The target was a bacterial NUDIX hydrolase.

Target sequence: MSTAAADYRFCPRCGGKLSPRVLKEGEPFRLVCGACGFIFYLDPKVAACTICMLDGGIVLARRGIEPEIGKWVFPGGFVDRGESVTSAAVRETQEEVNLRVSLLGILDAYSFPGSDIVVIVYAADVVSGTLKACDECQEVRAFAPEALPWDELAFPSTRAALRDYLRRFFPRVRIPR

Starting minibinder sequence: DSNYPVNRMIEKIRKLKKEGAKLSLSAHPVTFTLEGKELPVVAVELEYTRPDGKKEKKYYPFSNEKKYERVKKEM

This is the structural model for those sequences.
Amino acid sequence: MSTAAADYRFCPRCGGKLSPRVLKEGEPFRLVCGACGFIFYLDPKVAACTICMLDGGIVLARRGIEPEIGKWVFPGGFVDRGESVTSAAVRETQEEVNLRVSLLGILDAYSFPGSDIVVIVYAADVVSGTLKACDECQEVRAFAPEALPWDELAFPSTRAALRDYLRRFFPRVRIPR
Amino acid sequence: DSNYPVNRMIEKIRKLKKEGAKLSLSAHPVTFTLEGKELPVVAVELEYTRPDGKKEKKYYPFSNEKKYERVKKEM
């Protein structure tokens, strides 16, 4: 479920009440503070992720937090303000699966109607480390491309990016419908 | 640029040879873009058959062709 305007009641700037207003005809309502006039724009979040391989297997982490607890996703997370997308991708991989990676290049950006998140995925090469799950992950594992858990992937972006990765790197690997 | 994935693959190849496996190596180039530059990556497949007849494949993306050439020397 995407974050709705109704979830934001108070101005982050002054604590005043946010109310929806039409500021320009043909545009959606904006949240405006009645006290200070701050306009609170709802922007999408950006996640930066890596697909990397260790000993011939694609590294996935099993989610331990909502949404999609117990489902598999490649390492990644939200980009901090002021941080580059490439820096975030590398940092999140280290934090979540204990691998230092270097990026090989961007695979694609994944966004879908109705989603609050834009997911940017990089192909990456493992520089060092050994697999270790972070506190927010139930486990981490390297999956042979032929043995990927397609029915247990967390998000549409996870499936789309893994499909794109295999088509680019290993086109002879069969991808389920 | 790290030699870590090359070293791990070489270790795997050496171990498989010690176990009597029959090995096959193949590769193809993949071009990626990073920060506006095109980077040639090499997708490598190692196929091996152990003495018990079991067949397996391992997949390795390398950041350049020099890494692949080092792995080829171990075959």

All structures, and all judgments of whether a mutation strengthened, weakened or maintained binding, were computed rather than measured.

## Round 1: E45I and Y59M

The E45I/Y59M variant was expected to bind the target more weakly than the starting design, which stayed as the incumbent. Binder Y59, on strand 5, had rested against target M53, P145, E146, F170 and V173 and hydrogen-bonded to E146. Methionine reached only F170. On binder strand 4, I45 lacked the contact that glutamate had made with target F170, and A43 lost touch with that residue too. A new salt bridge from binder K57 to target E146 did not compensate. Losing the tyrosine's broad ring and hydroxyl was a plausible cause, though the two mutations were not separated.

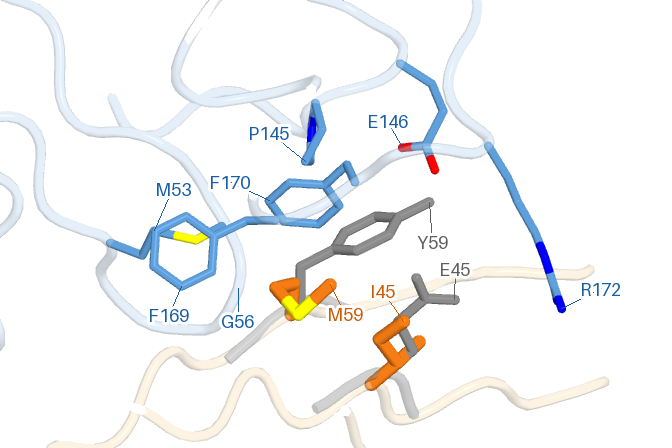
Y59M and E45I, with old side chains in gray, new ones in orange, and target M53, G56, P145, E146, F169, F170 and R172 in blue. Throughout, dashed lines are the polar contacts of just the one model drawn; the text counts only contacts that most of the models share.

## Round 2: K22N

The predicted outcome of K22N for target engagement was essentially no change. Binder position 22, on strand 1, made no lasting contact with the target as either lysine or asparagine, which probably explained why its charge and length mattered little. Elsewhere, binder Y4 picked up a contact with target L54 without evident benefit. The mutation was not kept.

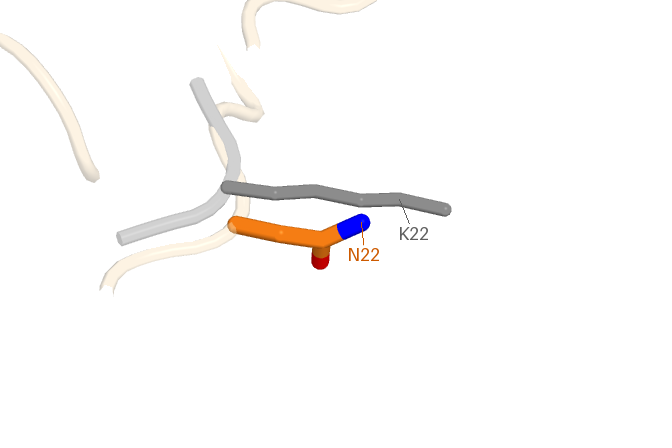
K22N, with no target residue near enough to be drawn.

## Round 3: F32L

Computed affinity following F32L turned out much higher, and the variant became the incumbent. On binder strand 2, phenylalanine had touched target L104, G105, I106, L107, A123, R168 and F169. Leucine retained only L104, G105 and F169, while binder E35 gained a contact with target T86.

The shorter list of partners did not in itself explain the gain. One reading was that the rigid ring had been too bulky for the space between the target's strand and helix, and that a smaller, still hydrophobic side chain let the binder settle more comfortably.

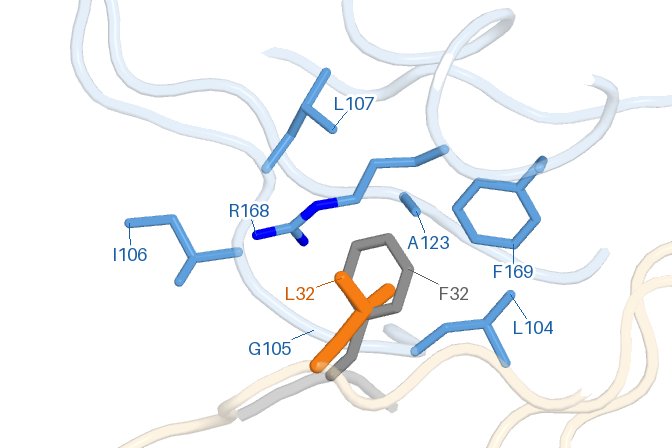
F32L beside target L104, G105, I106, L107, A123, R168 and F169.

## Round 4: V41E and A43K

The V41E/A43K variant suffered a large loss of predicted affinity and was discarded. In the incumbent, binder loop residue V41 lay against target L104 and F169, and binder A43, on strand 4, against target F169 and F170. The variant could not be placed reliably on the target, so its contacts were unknown. Both mutations put charged groups where small nonpolar ones had met a hydrophobic surface. The cost of stripping water from those charges was a likely problem, although neither mutation could be blamed individually.

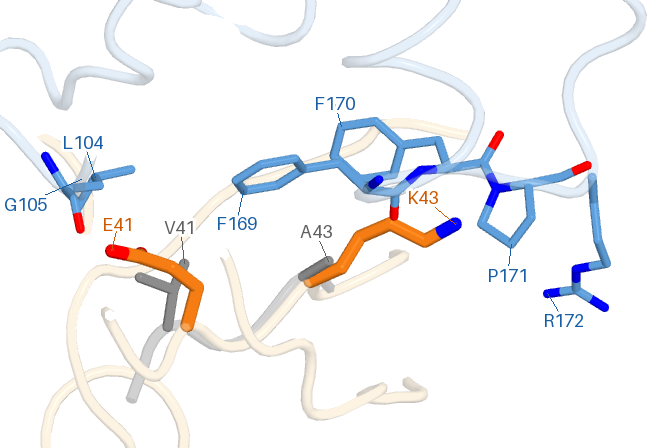
V41E and A43K laid onto the earlier design's pose, with target L104, G105, F169, F170, P171 and R172.

## Round 5: E45I and P61V

With E45I and P61V in place, binding was expected to increase relative to the incumbent, and both were carried forward alongside F32L. Binder I45 stayed against target F170 but gave up the salt bridge that glutamate had made with target R172. On strand 5, binder V61 kept proline's contacts with target M53 and F169 and added F170. Binder Y59 also formed a backbone-to-backbone hydrogen bond with target G56.

Valine and isoleucine suit strands, whereas proline lacks an amide hydrogen and disrupts strand pairing, so the pair may have improved both the sheet and its hydrophobic face. E45I had also been part of the losing pair in round 1, and its own contribution remained unresolved.

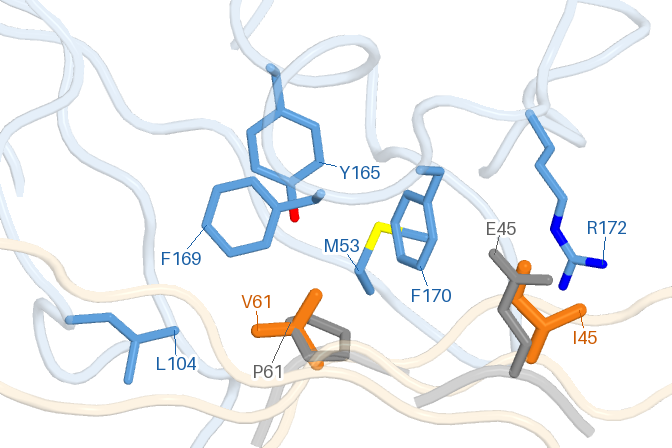
P61V and E45I with target M53, L104, Y165, F169, F170 and R172.

## Round 6: I45E and V61Y

Compared with the incumbent, the I45E/V61Y variant was expected to bind far more weakly, and it was dropped. The restored binder E45 still touched target F170. Binder Y61 lost that partner, but lay against target M53, L104, A124, Y165 and F169 and hydrogen-bonded to the backbone of I51 and A124.

These added contacts did not account for the loss. The variant differed from the round 3 design only by tyrosine at position 61, and the drop exceeded the gain of round 5. This suggested that wedging a large ring into that site cost more than its contacts returned.

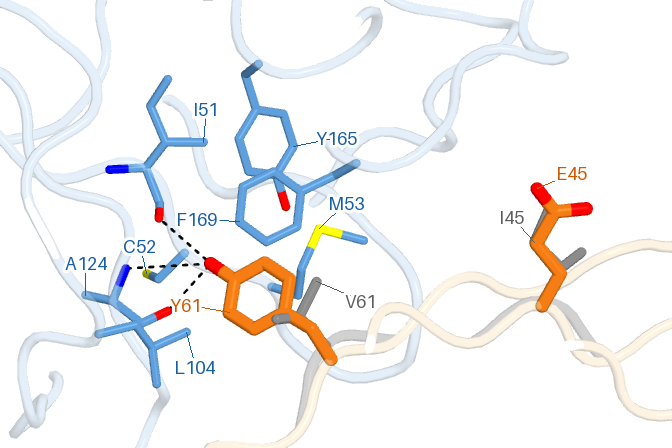
V61Y and I45E with target I51, C52, M53, L104, A124, Y165 and F169.

## Round 7: T33I

The modelled effect of T33I on target engagement was negligible, and the incumbent stood. Binder position 33, on strand 2, made the same backbone-to-backbone hydrogen bond with target I106 before and after. That bond needs no particular side chain, so exchanging one beta-branched residue for another presumably left the strand pairing undisturbed.

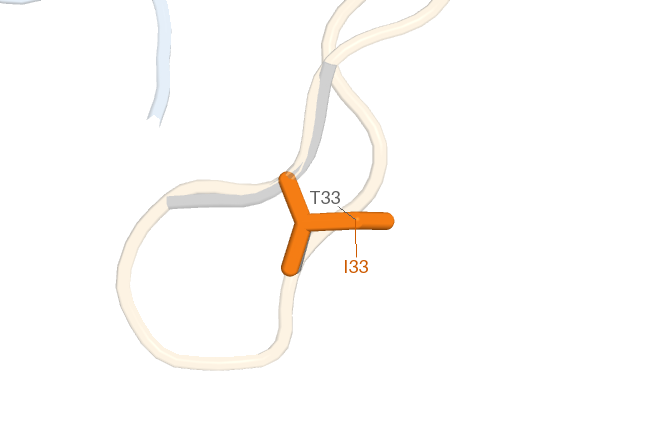
T33I, with no target residue close enough to appear.

## Round 8: R8H

Predicted affinity after R8H came out about the same. On helix 1, binder R8 had formed a salt bridge with target D55. Histidine instead leaned on that aspartate and hydrogen-bonded to it, while binder H28 lost its hydrogen bond to the backbone of target F169. One polar interaction with the target loop seemed able to stand in for another. R8 was retained.

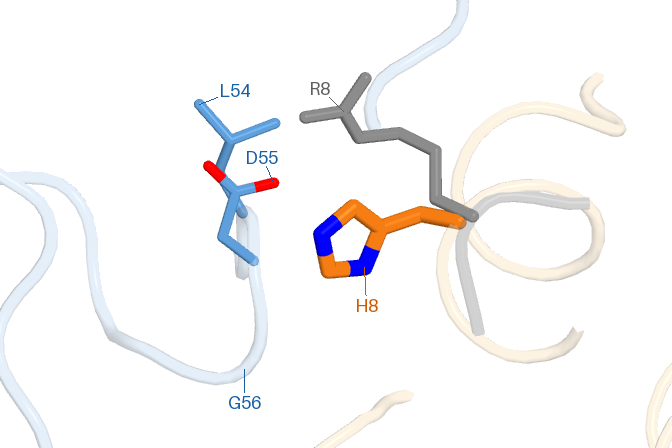
R8H beside target L54, D55 and G56.

## Round 9: H28M

The H28M variant roughly kept its computed affinity and was not adopted. Binder H28, on strand 1, had hydrogen-bonded to the backbone of target F169. Methionine gave up that bond and nestled against target F169 and P171. The nonpolar contact appeared to be a fair exchange for the polar one.

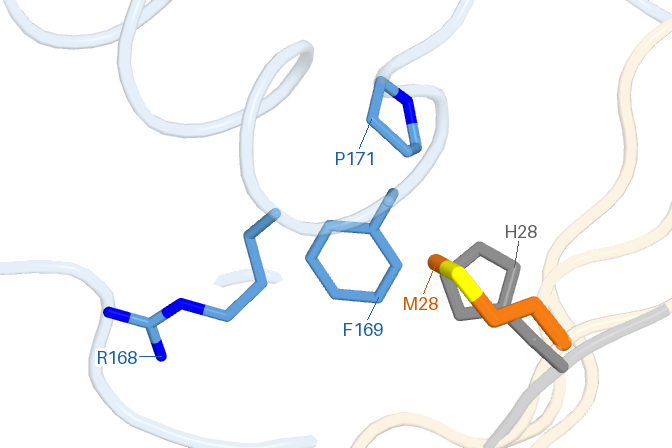
H28M beside target R168, F169 and P171.

## Round 10: L32F and V61P

Once L32F and V61P were introduced, binding was expected to fall far below that of the incumbent. Both restored starting residues. Binder F32 again spread onto target I106, L107, A123 and R168, while binder P61 lost target F170. The backbone bond between binder Y59 and target G56 disappeared, and binder R8 gained packing against target D55.

The result agreed with round 3, where leucine alone had been strongly preferred at position 32, but the proline's share could not be separated. L32 and V61 stayed.

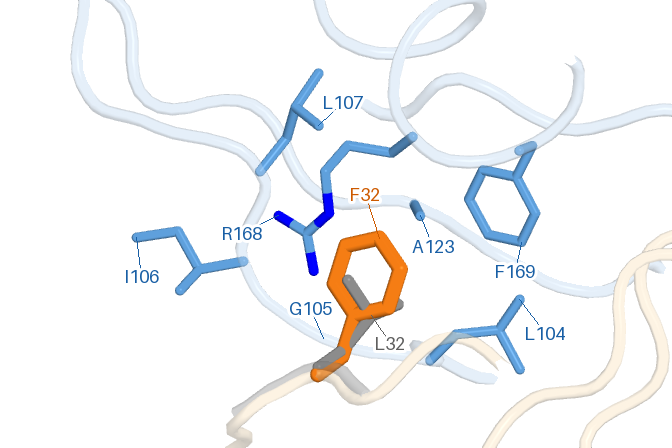
L32F with target L104, G105, I106, L107, A123, R168 and F169.

## Round 11: R8N and S63T

Weaker binding than the incumbent's was expected of the R8N/S63T variant, so it was set aside. Binder N8 replaced the salt bridge to target D55 with a hydrogen bond and close contact. Binder loop residue S63 had only grazed target L104 and D125, whereas threonine sat against D125. Binder K67 lost its salt bridge to that same aspartate, and binder H28 gained contact with target P171.

Histidine had made a similar trade at position 8 without penalty, so the disturbance around target D125 was a reasonable suspect. Asparagine is not histidine, however, and either mutation could have contributed.

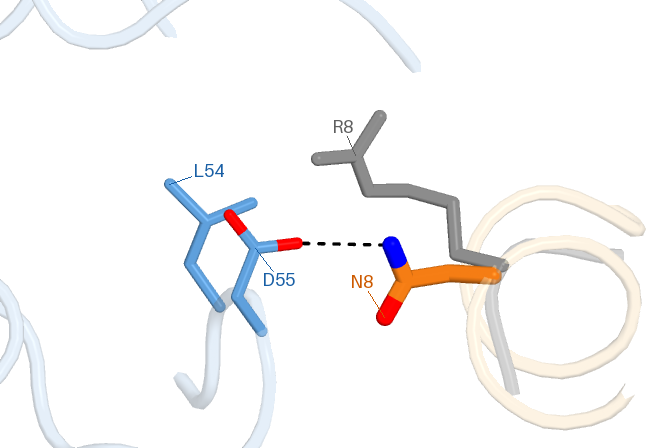
R8N beside target L54 and D55.

## Round 12: Y59V and S63V

The predicted result of Y59V with S63V was a large loss of target engagement, and neither was kept. Binder V59 merely brushed target G56. The backbone bond to that residue was gone, as were the tyrosine's contacts with target P145, E146, F170 and V173 and its hydrogen bond to E146. Binder V63 had no persistent partner.

The losses spread, with binder A43 parting from target F170, and binder V61 from target M53 and F170. As in round 1, this suggested that Y59 helped seat this side of the sheet, although a second mutation was again present.

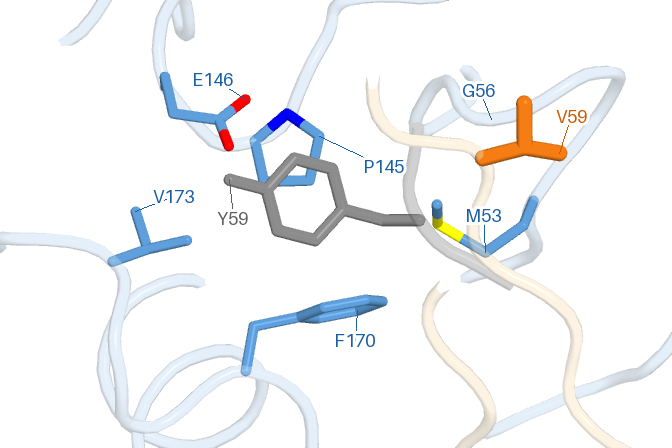
Y59V with target M53, G56, P145, E146, F170 and V173.

## Round 13: Y59V and V61R

Modelled affinity following Y59V and V61R turned out far lower, leaving the incumbent in place. No trustworthy arrangement of the complex emerged, so only the old contacts could inform an explanation. The pair removed the binder's tyrosine ring and placed a long, charged arginine where valine had met target M53, F169 and F170. Either change could plausibly have spoiled the fit to this hydrophobic patch.

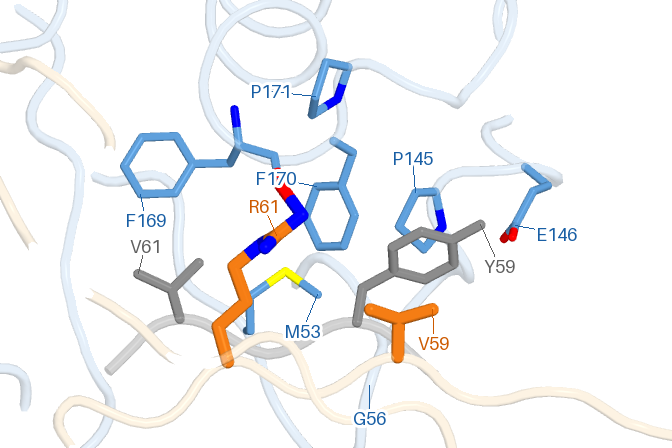
V61R and Y59V with target M53, G56, P145, E146, F169, F170 and P171.

## Round 14: P5A and T31P

The P5A/T31P variant gained predicted affinity and became the incumbent. Binder position 5, in helix 1, only skimmed target D125 and V126 with either side chain. Binder loop residue T31 had made slight contact with target R168, and P31 formed a backbone hydrogen bond to it, recovering an interaction seen in the starting design.

Proline may have stiffened the loop and held its carbonyl toward the target, while alanine may have suited the helix. The credit could not be divided between them.

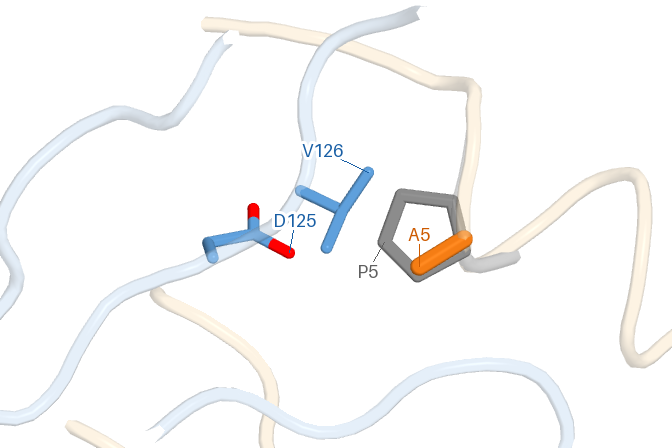
P5A beside target D125 and V126.

## Round 15: Y4F and T33Y

With Y4F and T33Y, binding was expected to stay about level with the incumbent, which was retained. In helix 1, binder F4 still lay along target V126, V127 and S128, but without a hydroxyl it lost the hydrogen bond to the backbone of G129. Binder Y33 preserved the backbone pairing with target I106, as isoleucine had. Unless opposing effects cancelled, neither the hydroxyl at position 4 nor the side chain at position 33 mattered much.

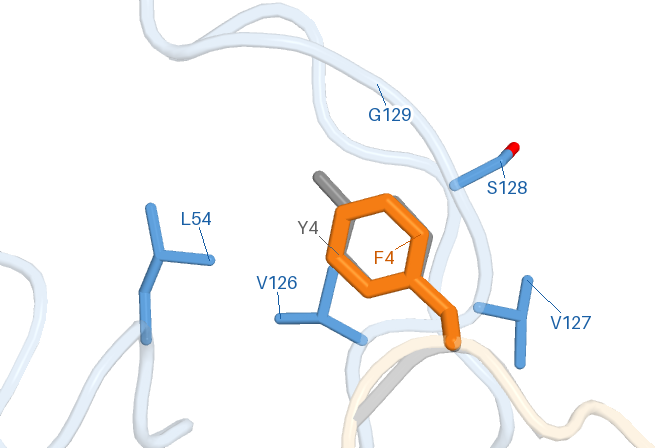
Y4F with target L54, V126, V127, S128 and G129.

## Round 16: Y4V and I45R

The Y4V/I45R variant was expected to hold the target less tightly than the incumbent and was not kept. Binder V4 touched target V126 and V127 but no longer reached S128 or G129. Binder R45 left target F170 and lay against target R172, bringing positive charges together.

Hydrogen bonds from binder S2 and Y59 to the backbone of target V127 and G56, respectively, were lost. Binder Y60 also left target D55, though binder R8 gained packing there. Charge repulsion and reduced coverage at position 4 were both credible causes.

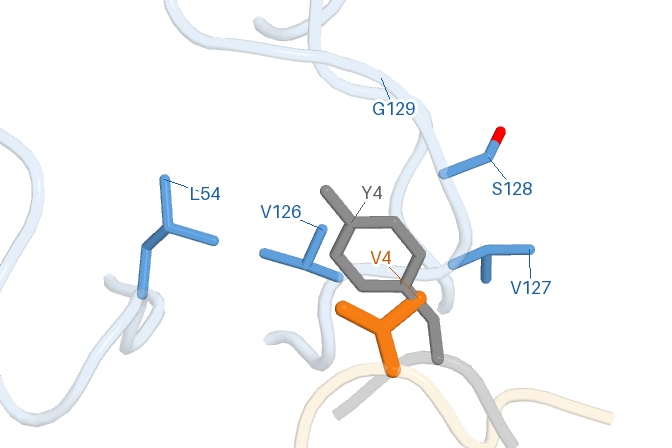
Y4V with target L54, V126, V127, S128 and G129.

## Final design

The best design was the incumbent from round 14, carrying P5A, T31P, F32L, E45I and P61V. It was predicted to bind far better than the starting design, and its interface was modelled with confidence.

Final sequence: DSNYAVNRMIEKIRKLKKEGAKLSLSAHPVPLTLEGKELPVVAVILEYTRPDGKKEKKYYVFSNEKKYERVKKEM

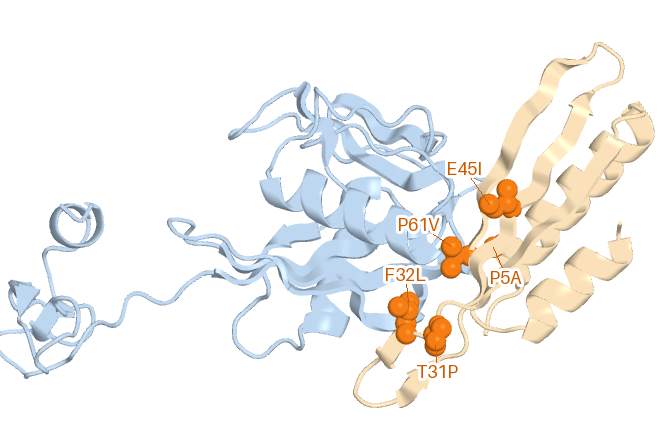
The whole final complex, with the target in pale blue, the binder in pale orange and the side chains that differ from the start as orange spheres.

## What the predictions favored

The predictions favored compact hydrophobic side chains facing target M53, L104, G105, F169 and F170. Leucine at binder position 32 was the clearest preference, having been tested alone. Paired mutations supported V41, A43, I45 and V61 on the same binder face, and a tyrosine at 59 reaching toward target P145, E146 and V173. Binder A5 and P31 were favored together.

Around this core, binder positions 31, 33 and 59 made backbone hydrogen bonds to target R168, I106 and G56, respectively, and position 33 accepted threonine, isoleucine or tyrosine. Either aromatic residue tried at binder position 4 served against target V126 to S128. Arginine or histidine suited binder position 8 opposite target D55, and histidine or methionine suited binder position 28. The salt bridge from binder K67 to target D125 appeared worth preserving.

The predictions disfavored phenylalanine at binder position 32. With the caveat that these changes came in pairs, they also disfavored charges at 41 and 43, arginine at 45 near target R172, smaller replacements for Y59, and proline, tyrosine or arginine at 61. At positions 32 and 61, a modest aliphatic side chain fared better than an aromatic ring that touched more of the target.